Designing a minibinder for a TetR family transcriptional regulator from Actinomycetota

Target sequence: MGRWQPDARVRLQEAAMALYGERGYEQTTVAQIAERAGLTKRTFFRYFADKREVLFWGAELLERQMVGAIEATPESASALGMIGAALEAAAARFEEFREFAVPRHRIIAASRELQERELIKGVSMIAAMTSALRARGLGDTTADLAAHLCVTVMQVAFRQWVDDPEPRAFQQVADEVLAQLRELACAG

Starting binder: SDDDEERRVIREIQRLVRRLFELYKRLERTGEDDPDRREIVRQILETQDELADYLKYYYNNFARRRRR

Predicted complex (target, then binder):
């Protein structure tokens, strides 16, 4: 055992991810995660409400980064420009954490509870983005549709990207999906 | 013809996007214990998979040609 160890939260996440892959999500307990990390259940509950939340720790940060990207666009930016900026922020996050994102996707795909939680986070993200777009001057209906489009692009691009063993950059996949949907929205 | 098939694929993609919008709004309206939540989630996941397949098909069969 070394004299320096990674942050406790990171160790708990790594232990949980390993056990979820080895034993399955439903079969893994908080006690097992804590033991694997060399920590206690008390320490676990300082960072996570339950074992499910280990997989969703970064969701609020991603949402804030996408909203922040919308807010940071030039005053003259179009709705599609603002959505593009949000997708760029998401792409940077997914590229940085690809090694975590791929096994996370597999774990979630194997559990209905986790799939439901993932989609509820999508609802939250749409609501936050709608508010940001409205604050930028879009009408209610337009802001709502743009936010749904953005989350749809992100989710479709993510599935194509995570399923490809040698993927193109996430940004490239997302740009192509957005361009295709944009073209189709304008088609008669 | 290729133009007719492209238009059909475009309309199908548009339909799937509108369906996702509707399904997300239904999910938003569900409470934590709503019995409909499981079915709505299943439909969202199925629709997302179908949309991804149609977009890949569109890209491979129509969008590449248009890059010229």
């Amino acid at each position: 055992m070394g004299r320096w160890q990674p942050d406790a939260r990171v160790r708990l996440q790594e232990a949980a991810m390993a056990l979820y892959g080895e034993r399955g999500y439903e079969q893994t307990t908080v006690a097992q995660i804590a033991e694997r990390a060399g920590l206690t259940k008390r320490t676990f509950f300082r960072y996570f409400a339950d074992k499910r939340e280990v997989l969703f720790w970064g969701a609020e940060l991603l949402e804030r980064q996408m909203v922040g990207a919308i807010e940071a666009t030039p005053e003259s930016a179009s709705a599609l420009g603002m959505i593009g900026a949000a997708l760029e922020a998401a792409a940077a996050r997914f590229e940085e954490f690809r090694e975590f994102a791929v096994p996370r996707h597999r774990i979630i795909a194997a559990s209905r509870e986790l799939q439901e939680r993932e989609l509820i986070k999508g609802v939250s993200m749409i609501a936050a983005m709608t508010s940001a777009l409205r604050a930028r001057g879009l009408g209610d209906t337009t802001a709502d549709l743009a936010a749904h489009l953005c989350v749809t692009v992100m989710q479709v691009a993510f599935r194509q990207w995570v399923d490809d063993p040698e993927p193109r950059a996430f940004q490239q996949v997302a740009d192509e999906v957005l361009a295709q949907l944009r073209e189709l929205a304008c088609a008669g | 013809s290729d133009d007719d098939e492209e238009r059909r694929v475009i309309r199908e993609i548009q339909r799937l996007v509108r369906r996702l919008f509707e399904l997300y709004k239904r999910l938003e309206r569900t409470g934590e214990d709503d019995p409909d939540r499981r079915e709505i989630v299943r439909q969202i996941l199925e629709t997302q998979d179908e949309l991804a397949d149609y977009l890949k098909y569109y890209y491979n069969n129509f969008a590449r040609r248009r890059r010229r």

Every structure and every change in binding described here is computed, not measured.

1. Q: What do the binder mutations Leu20 to Phe, Lys25 to Phe and Arg38 to Phe do to the predicted strength of the complex?
A: They weaken it, and the binder can no longer be placed reliably. In its first helix, Leu20 grazed target Thr152 and Lys25 formed a salt bridge with target Asp144. In its second, Arg38 lay near the like-charged target Arg112. Phenylalanine removes both that repulsion and the salt bridge, but no single mutation can be blamed.

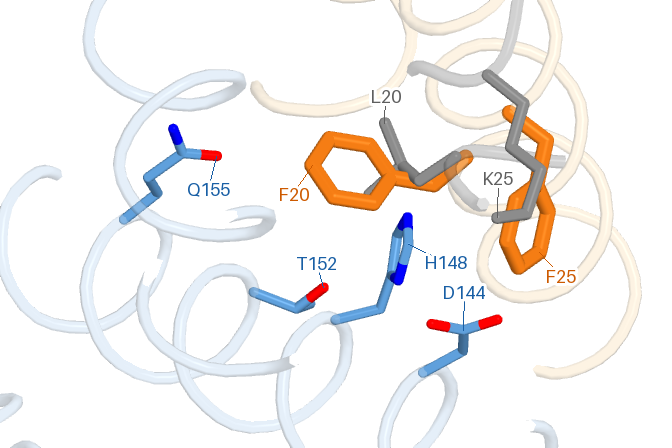
Binder Lys25 to Phe and Leu20 to Phe near target Asp144, His148 and Thr152, with old side chains gray, new ones orange and target residues blue. Only one of the repeated predictions is pictured each time, with dashes for its possible hydrogen bonds; the text goes by what most predictions agree on, which may be fewer bonds.

2. Q: Are Gln14 to Tyr, Tyr24 to Phe, Glu28 to Val and Ala63 to Arg predicted to improve binding, or are they a liability?
A: They are a liability, leaving the binding mode uncertain. Gln14 hydrogen-bonded to the backbone of target Leu184, Glu28 rested on target Val123, and Ala63 had no steady partner. Tyr24 lay against target Val123, Ile126 and His148 and hydrogen-bonded to Gln155. Phenylalanine lacks the hydroxyl for that bond, which may contribute.

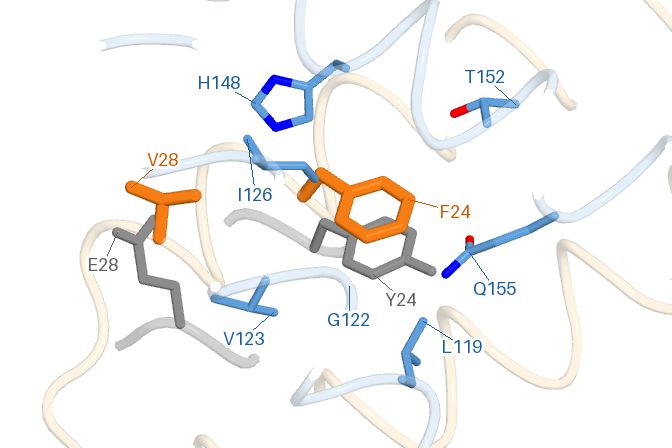
Binder Tyr24 to Phe and Glu28 to Val near target Val123, Ile126, His148 and Gln155.

3. Q: Briefly: Lys25 to Glu, Arg37 to Trp, Tyr58 to Leu, and predicted binding?
A: They impair it, and no dependable arrangement emerges. Glutamate puts a negative charge where Lys25 paired with target Asp144. Tryptophan adds rigid bulk where Arg37 touched target Ile120, and leucine replaces the ring that lay on target Leu184. Their effects cannot be separated.

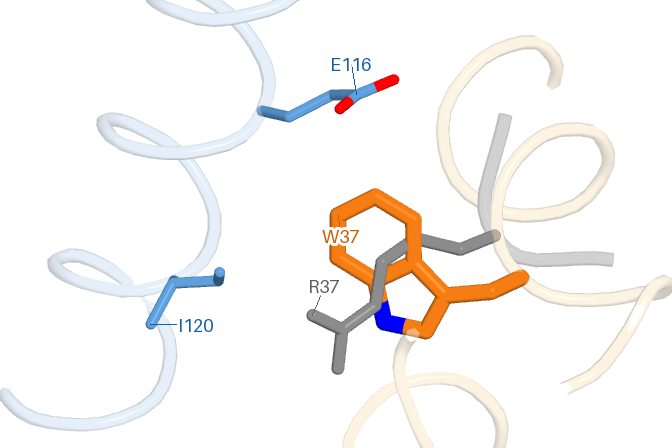
Binder Arg37 to Trp near target Glu116 and Ile120.

4. Q: Would Leu27 to Val and Arg37 to Gln tighten or loosen the modelled grip on the target?
A: Neither, likely, so the starting binder remains the best design so far. Leu27 nestled against target Leu119, Ile120 and Val123, while the shorter valine only brushes the last two. Gln37 keeps the contact with Ile120, and binder Arg38 now meets target Glu116, perhaps offsetting the thinner packing.

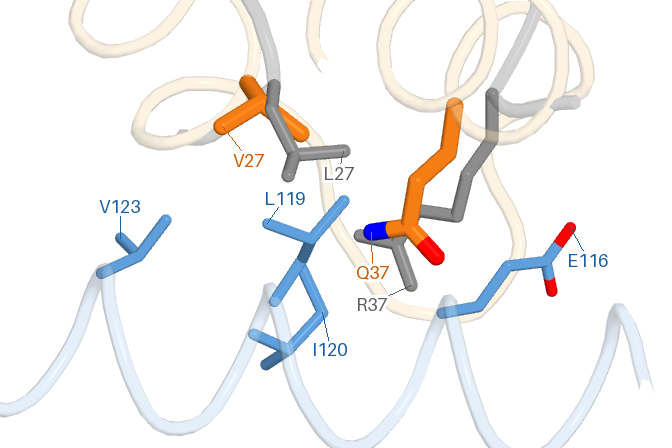
Binder Leu27 to Val and Arg37 to Gln near target Glu116, Leu119, Ile120 and Val123.

5. Q: What do Ile10 to Tyr, Gln48 to Trp and Leu55 to Ser do to the computed strength of the complex?
A: They weaken it, and the binder's placement becomes doubtful. Ile10 sat on target Leu184, Gln48 hydrogen-bonded to target Gln155 and Arg159, and Leu55 covered target Val156 and Leu181. The larger rings may crowd their sites, and small, polar serine is probably a poor cover for a hydrophobic patch.

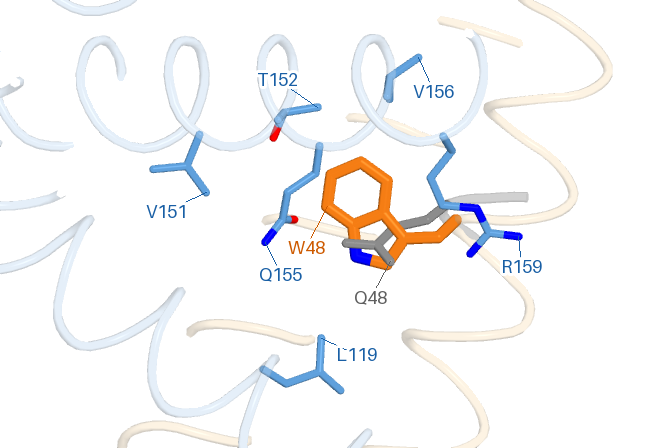
Binder Gln48 to Trp near target Thr152, Gln155, Val156 and Arg159.

6. Q: Should Arg38 to Glu, Leu45 to Arg, Ala52 to Leu and Lys56 to Tyr be expected to improve binding, or to be a liability?
A: They are a liability, with no trustworthy model of the complex. Glu38 could in principle complement target Arg112, but Arg45 brings charge to where leucine packed against target Gln115 and Leu119, a plausible cost. Ala52 had only skimmed target Val156 and Gln160, and Lys56 only Gln160.

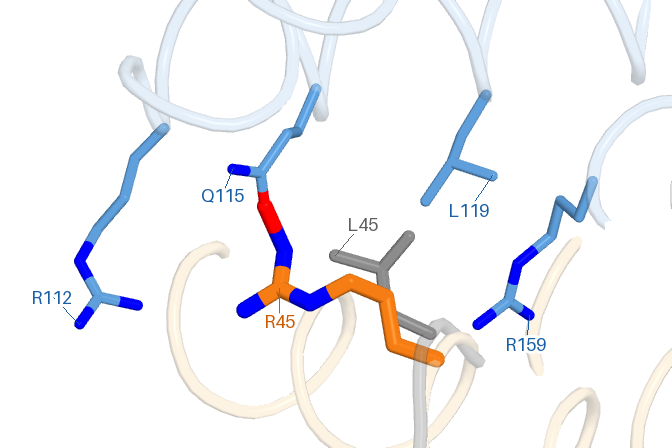
Binder Leu45 to Arg near target Arg112, Gln115 and Leu119.

7. Q: Briefly: Tyr24 to Arg, Lys25 to Glu, and computed binding?
A: No real effect, and neither is kept. Arg24 gives up target Val123 but stays against Ile126 and His148, hydrogen-bonding to His148, Thr152 and Gln155. Glu25 loses the salt bridge to target Asp144, and binder Gln48 loses its bond to Gln155. The new hydrogen bonds may balance these losses. Evidently Glu25, also present in round 3, does not always disrupt the modelled complex.

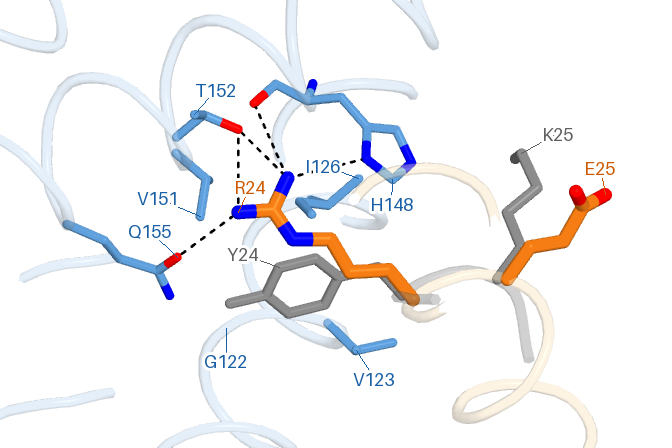
Binder Tyr24 to Arg and Lys25 to Glu near target Ile126, His148, Thr152 and Gln155.

8. Q: Would Phe21 to Met, Glu28 to Arg and Leu51 to Ile tighten or loosen the predicted grip?
A: Neither, likely, and they are set aside. Met21 keeps phenylalanine's contacts with target Leu145 and His148 but not Leu149. Arg28 still rests on target Val123, and Ile51 on target Val156. Most packing survives, and the charge at position 28 seems to matter little.

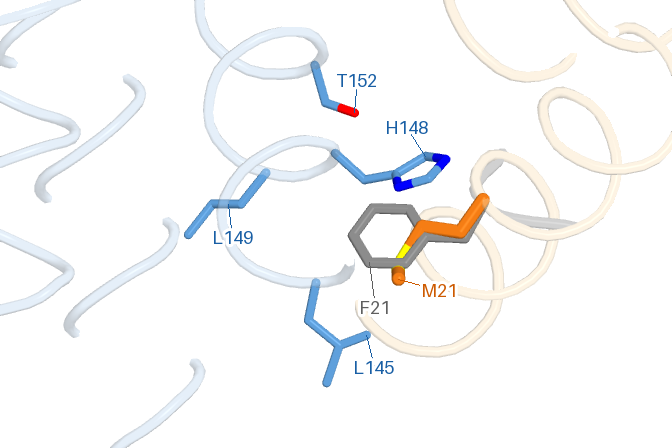
Binder Phe21 to Met near target Leu145, His148 and Leu149.

9. Q: What do Phe21 to Val, Tyr24 to Asp, Lys25 to Arg and Tyr58 to Phe do to the modelled strength of the complex?
A: They weaken it, leaving no clear binding mode. Arg25 preserves the charge facing target Asp144, and Phe58 preserves a ring for target Leu184. The likelier culprits are the shortened side chains: Val21 may fall short of target Leu145 and Leu149, and Asp24 of target Gln155.

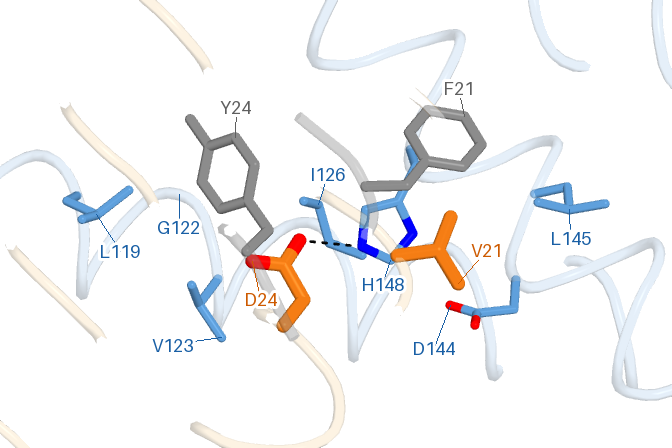
Binder Tyr24 to Asp and Phe21 to Val near target Val123, Ile126, Leu145 and His148.

10. Q: Are Tyr24 to Ile and Glu28 to Lys predicted to improve binding, or are they a liability?
A: They are a liability, and the fit cannot be modelled with confidence. Lysine replaces a glutamate that lay on target Val123, but a similar charge reversal was tolerated in round 8. Suspicion therefore falls on Ile24, whose side chain cannot reproduce tyrosine's hydrogen bond to target Gln155.

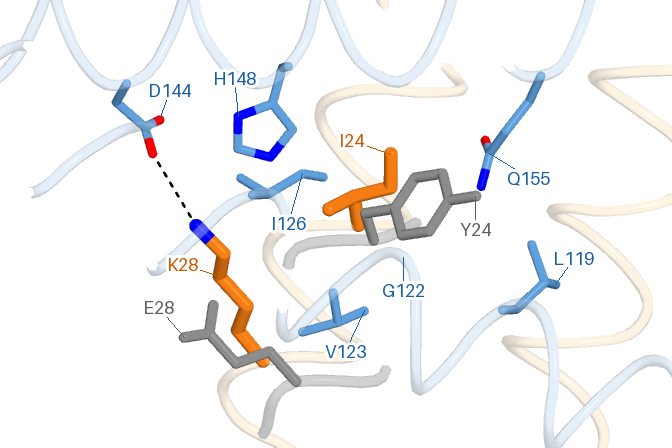
Binder Tyr24 to Ile and Glu28 to Lys near target Val123, Ile126, His148 and Gln155.

11. Q: Briefly: Gln14 to Lys, Arg18 to Pro, Lys25 to Arg, and predicted binding?
A: They improve it greatly, and all three enter the best design so far. Arg25 keeps the salt bridge with target Asp144 and adds packing against His148. Lys14 trades the backbone bond to target Leu184 for light contact with Leu184, Ala187 and Gly188. Position 18 has no steady partner before or after, though proline could bend the first helix. Elsewhere, binder Tyr24 gains target Gly122 and binder Ala52 settles onto target Val156. The fit may have shifted, but no single mutation earns the credit.

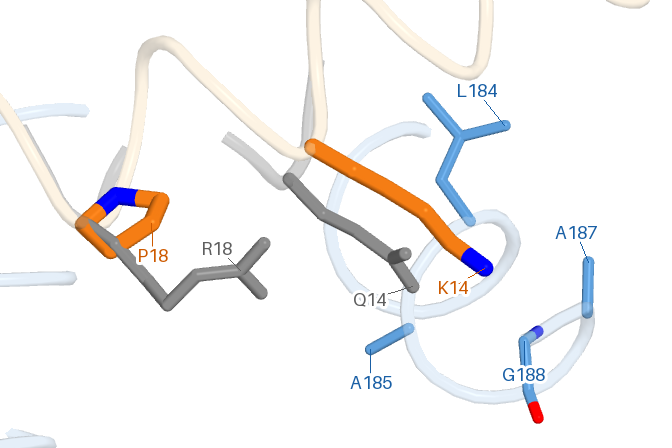
Binder Gln14 to Lys and Arg18 to Pro with target Leu184, Ala187 and Gly188.

12. Q: Would Val41 to Ile and Asp53 to Glu tighten or loosen the computed grip?
A: They would loosen it greatly, so both are dropped. Ile41 touches target Glu116 and Leu119 as valine did, but Glu53 loses aspartate's salt bridge with target Arg159. Binder Tyr24, Arg37 and Ala52 also lose contact with target Gly122, Ile120 and Val156, respectively. Each mutation adds just one carbon, yet the scattered losses suggest that together they unsettle a close fit.

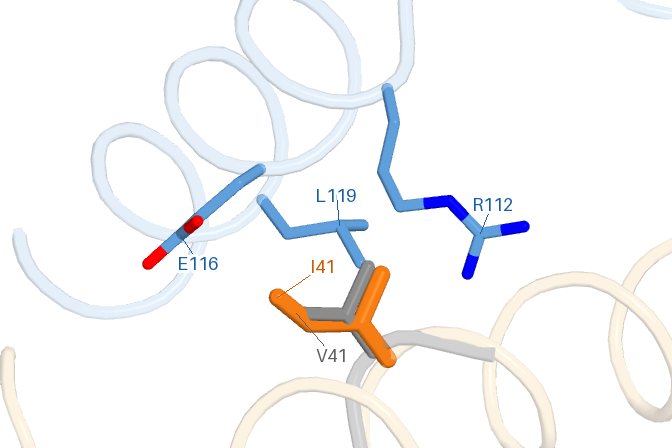
Binder Val41 to Ile near target Arg112, Glu116 and Leu119.

13. Q: What do Glu28 to Ala and Ala52 to Asn do to the predicted strength of the complex?
A: They strengthen it, and both join the best design so far. Ala28 keeps only a faint contact with target Val123. Ala52 packed against target Val156 and Arg159 and bonded to Gln160 through its backbone; Asn52 gives up that packing but hydrogen-bonds to Gln160, a natural partner for its amide. Binder Leu45 gains target Arg112 and binder Lys56 gains Gln160, while binder Leu51 leaves Val156 and binder Asp53 loses its bridge to Arg159. This mixed exchange does not clearly explain the gain.

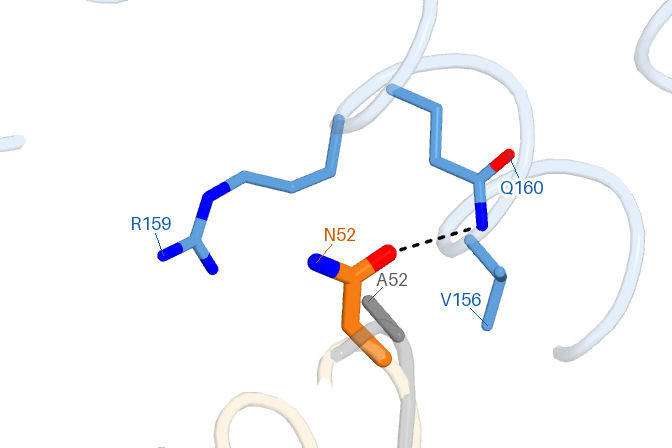
Binder Ala52 to Asn near target Val156, Arg159 and Gln160.

14. Q: Are Arg11 to Asp, Gln48 to Leu and Tyr59 to Leu expected to improve binding, or are they a liability?
A: Neither; they are neutral and not adopted. Position 11 stays without a steady partner, and Leu59 touches target Glu176 as tyrosine did. Leu48 exchanges a hydrogen bond to target Gln155 for packing against Gln155 and Arg159. Binder Tyr24 now packs on Gln155, and binder Leu51 and Asn52 on target Val156, but binder Leu45 and Leu55 lose target Arg112 and Val156, respectively. The trades appear to cancel.

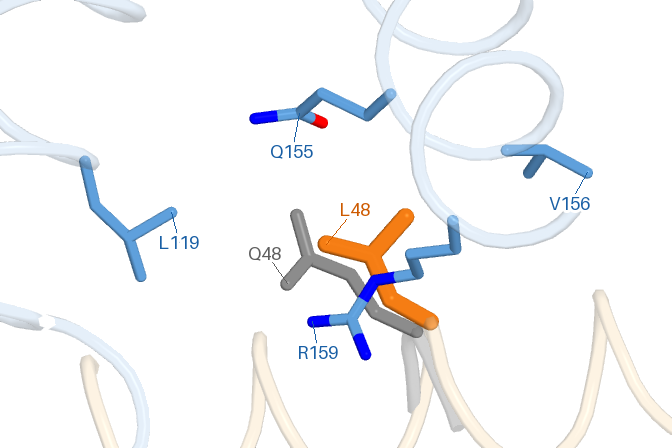
Binder Gln48 to Leu near target Gln155, Val156 and Arg159.

15. Q: Briefly: Tyr24 to Lys, Arg42 to Asp, Gln48 to Leu, Tyr58 to Asn, and modelled binding?
A: They improve it, and all four enter the best design so far. Lys24 leaves target Gly122, Val123 and Ile126 to lie along His148 and hydrogen-bond to Thr152 and Gln155. Arg42 barely reached target Arg112, whereas the oppositely charged Asp42 forms a salt bridge with it. Leu48 packs as in round 14. Asn58 exchanges packing on target Leu184 for a hydrogen bond to Gln180, which binder Leu55 now also engages, and binder Asn52 gains target Val156. Better polar pairing plausibly helps, though no mutation is isolated.

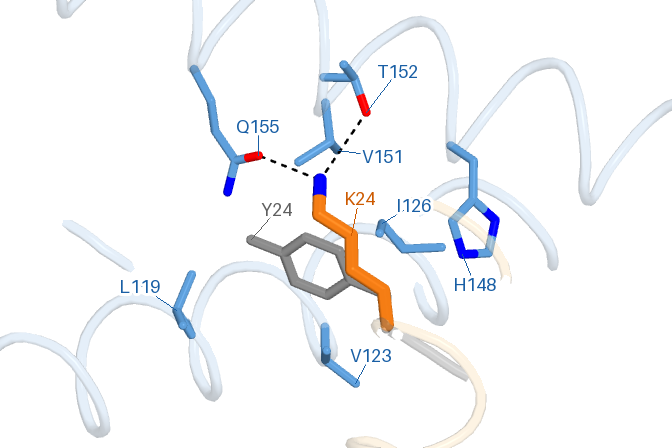
Binder Tyr24 to Lys near target His148, Thr152 and Gln155.

16. Q: Would Glu32 to Pro and Phe62 to Lys tighten or loosen the predicted grip?
A: Neither, likely, so they are not kept. Position 32, in the binder's loop, has no steady target contact either way. Lys62, on the second helix, forms a salt bridge with target Glu183 where phenylalanine had no regular partner. Such a peripheral pair may be too exposed to water to add much.

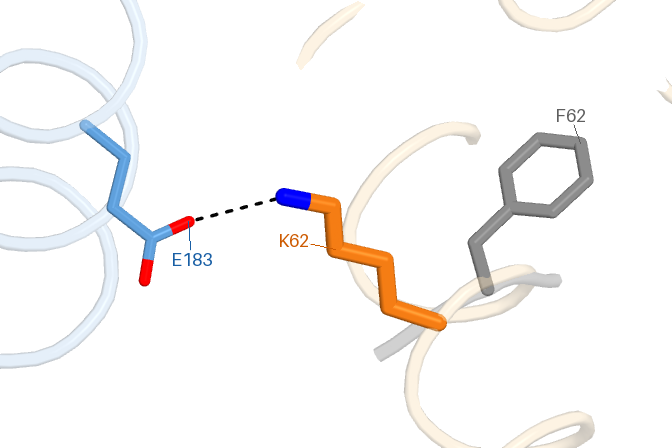
Binder Phe62 to Lys near target Glu183.

The best design overall comes from round 15 and carries the mutations of rounds 11, 13 and 15. It is predicted to bind far better than the starting binder, with a confidently modelled interface.

Final binder: SDDDEERRVIREIKRLVPRLFELKRRLARTGEDDPDRREIVDQILETLDELNDYLKYNYNNFARRRRR

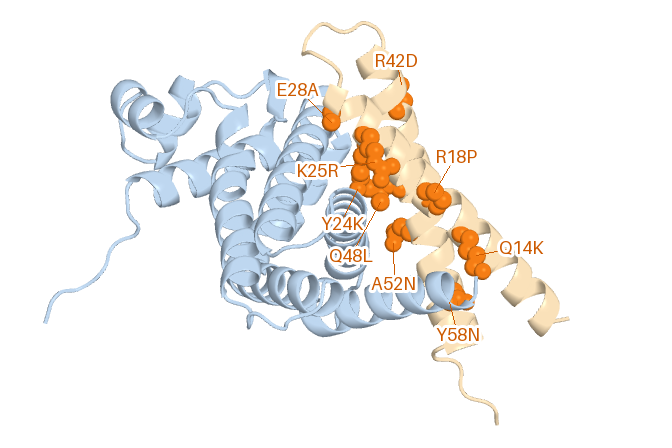
The whole final complex, with the target pale blue, the binder pale orange and side chains that differ from the start as orange spheres.

What does this target want from a binder? The predictions favor broad hydrophobic packing. Binder Ile10 and Ile13 cover target Leu184, and binder Phe21 covers target Leu145, His148, Leu149 and Thr152. Binder Leu27, Val41, Ile44 and Leu45 surround target Leu119, while binder Leu48 lies on target Gln155 and Arg159, and binder Leu55 on target Val156 and Leu181.

They also favor matched polar partners. Binder position 24 suits a long hydrogen-bond donor that reaches target Gln155, as lysine, arginine and tyrosine do. Positive binder residues at 25 and 37 pair with target Asp144 and Glu116, and aspartates at 42 and 49 with target Arg112 and Arg159. Binder asparagines at 52 and 58 meet target Gln160 and Gln180.

The predictions argue against short or nonpolar side chains at binder position 24, valine at 21, charge at 45, serine at 55, tryptophan at 37 or 48, and lengthening 41 and 53 together. Since every round combines mutations, each preference is an inference.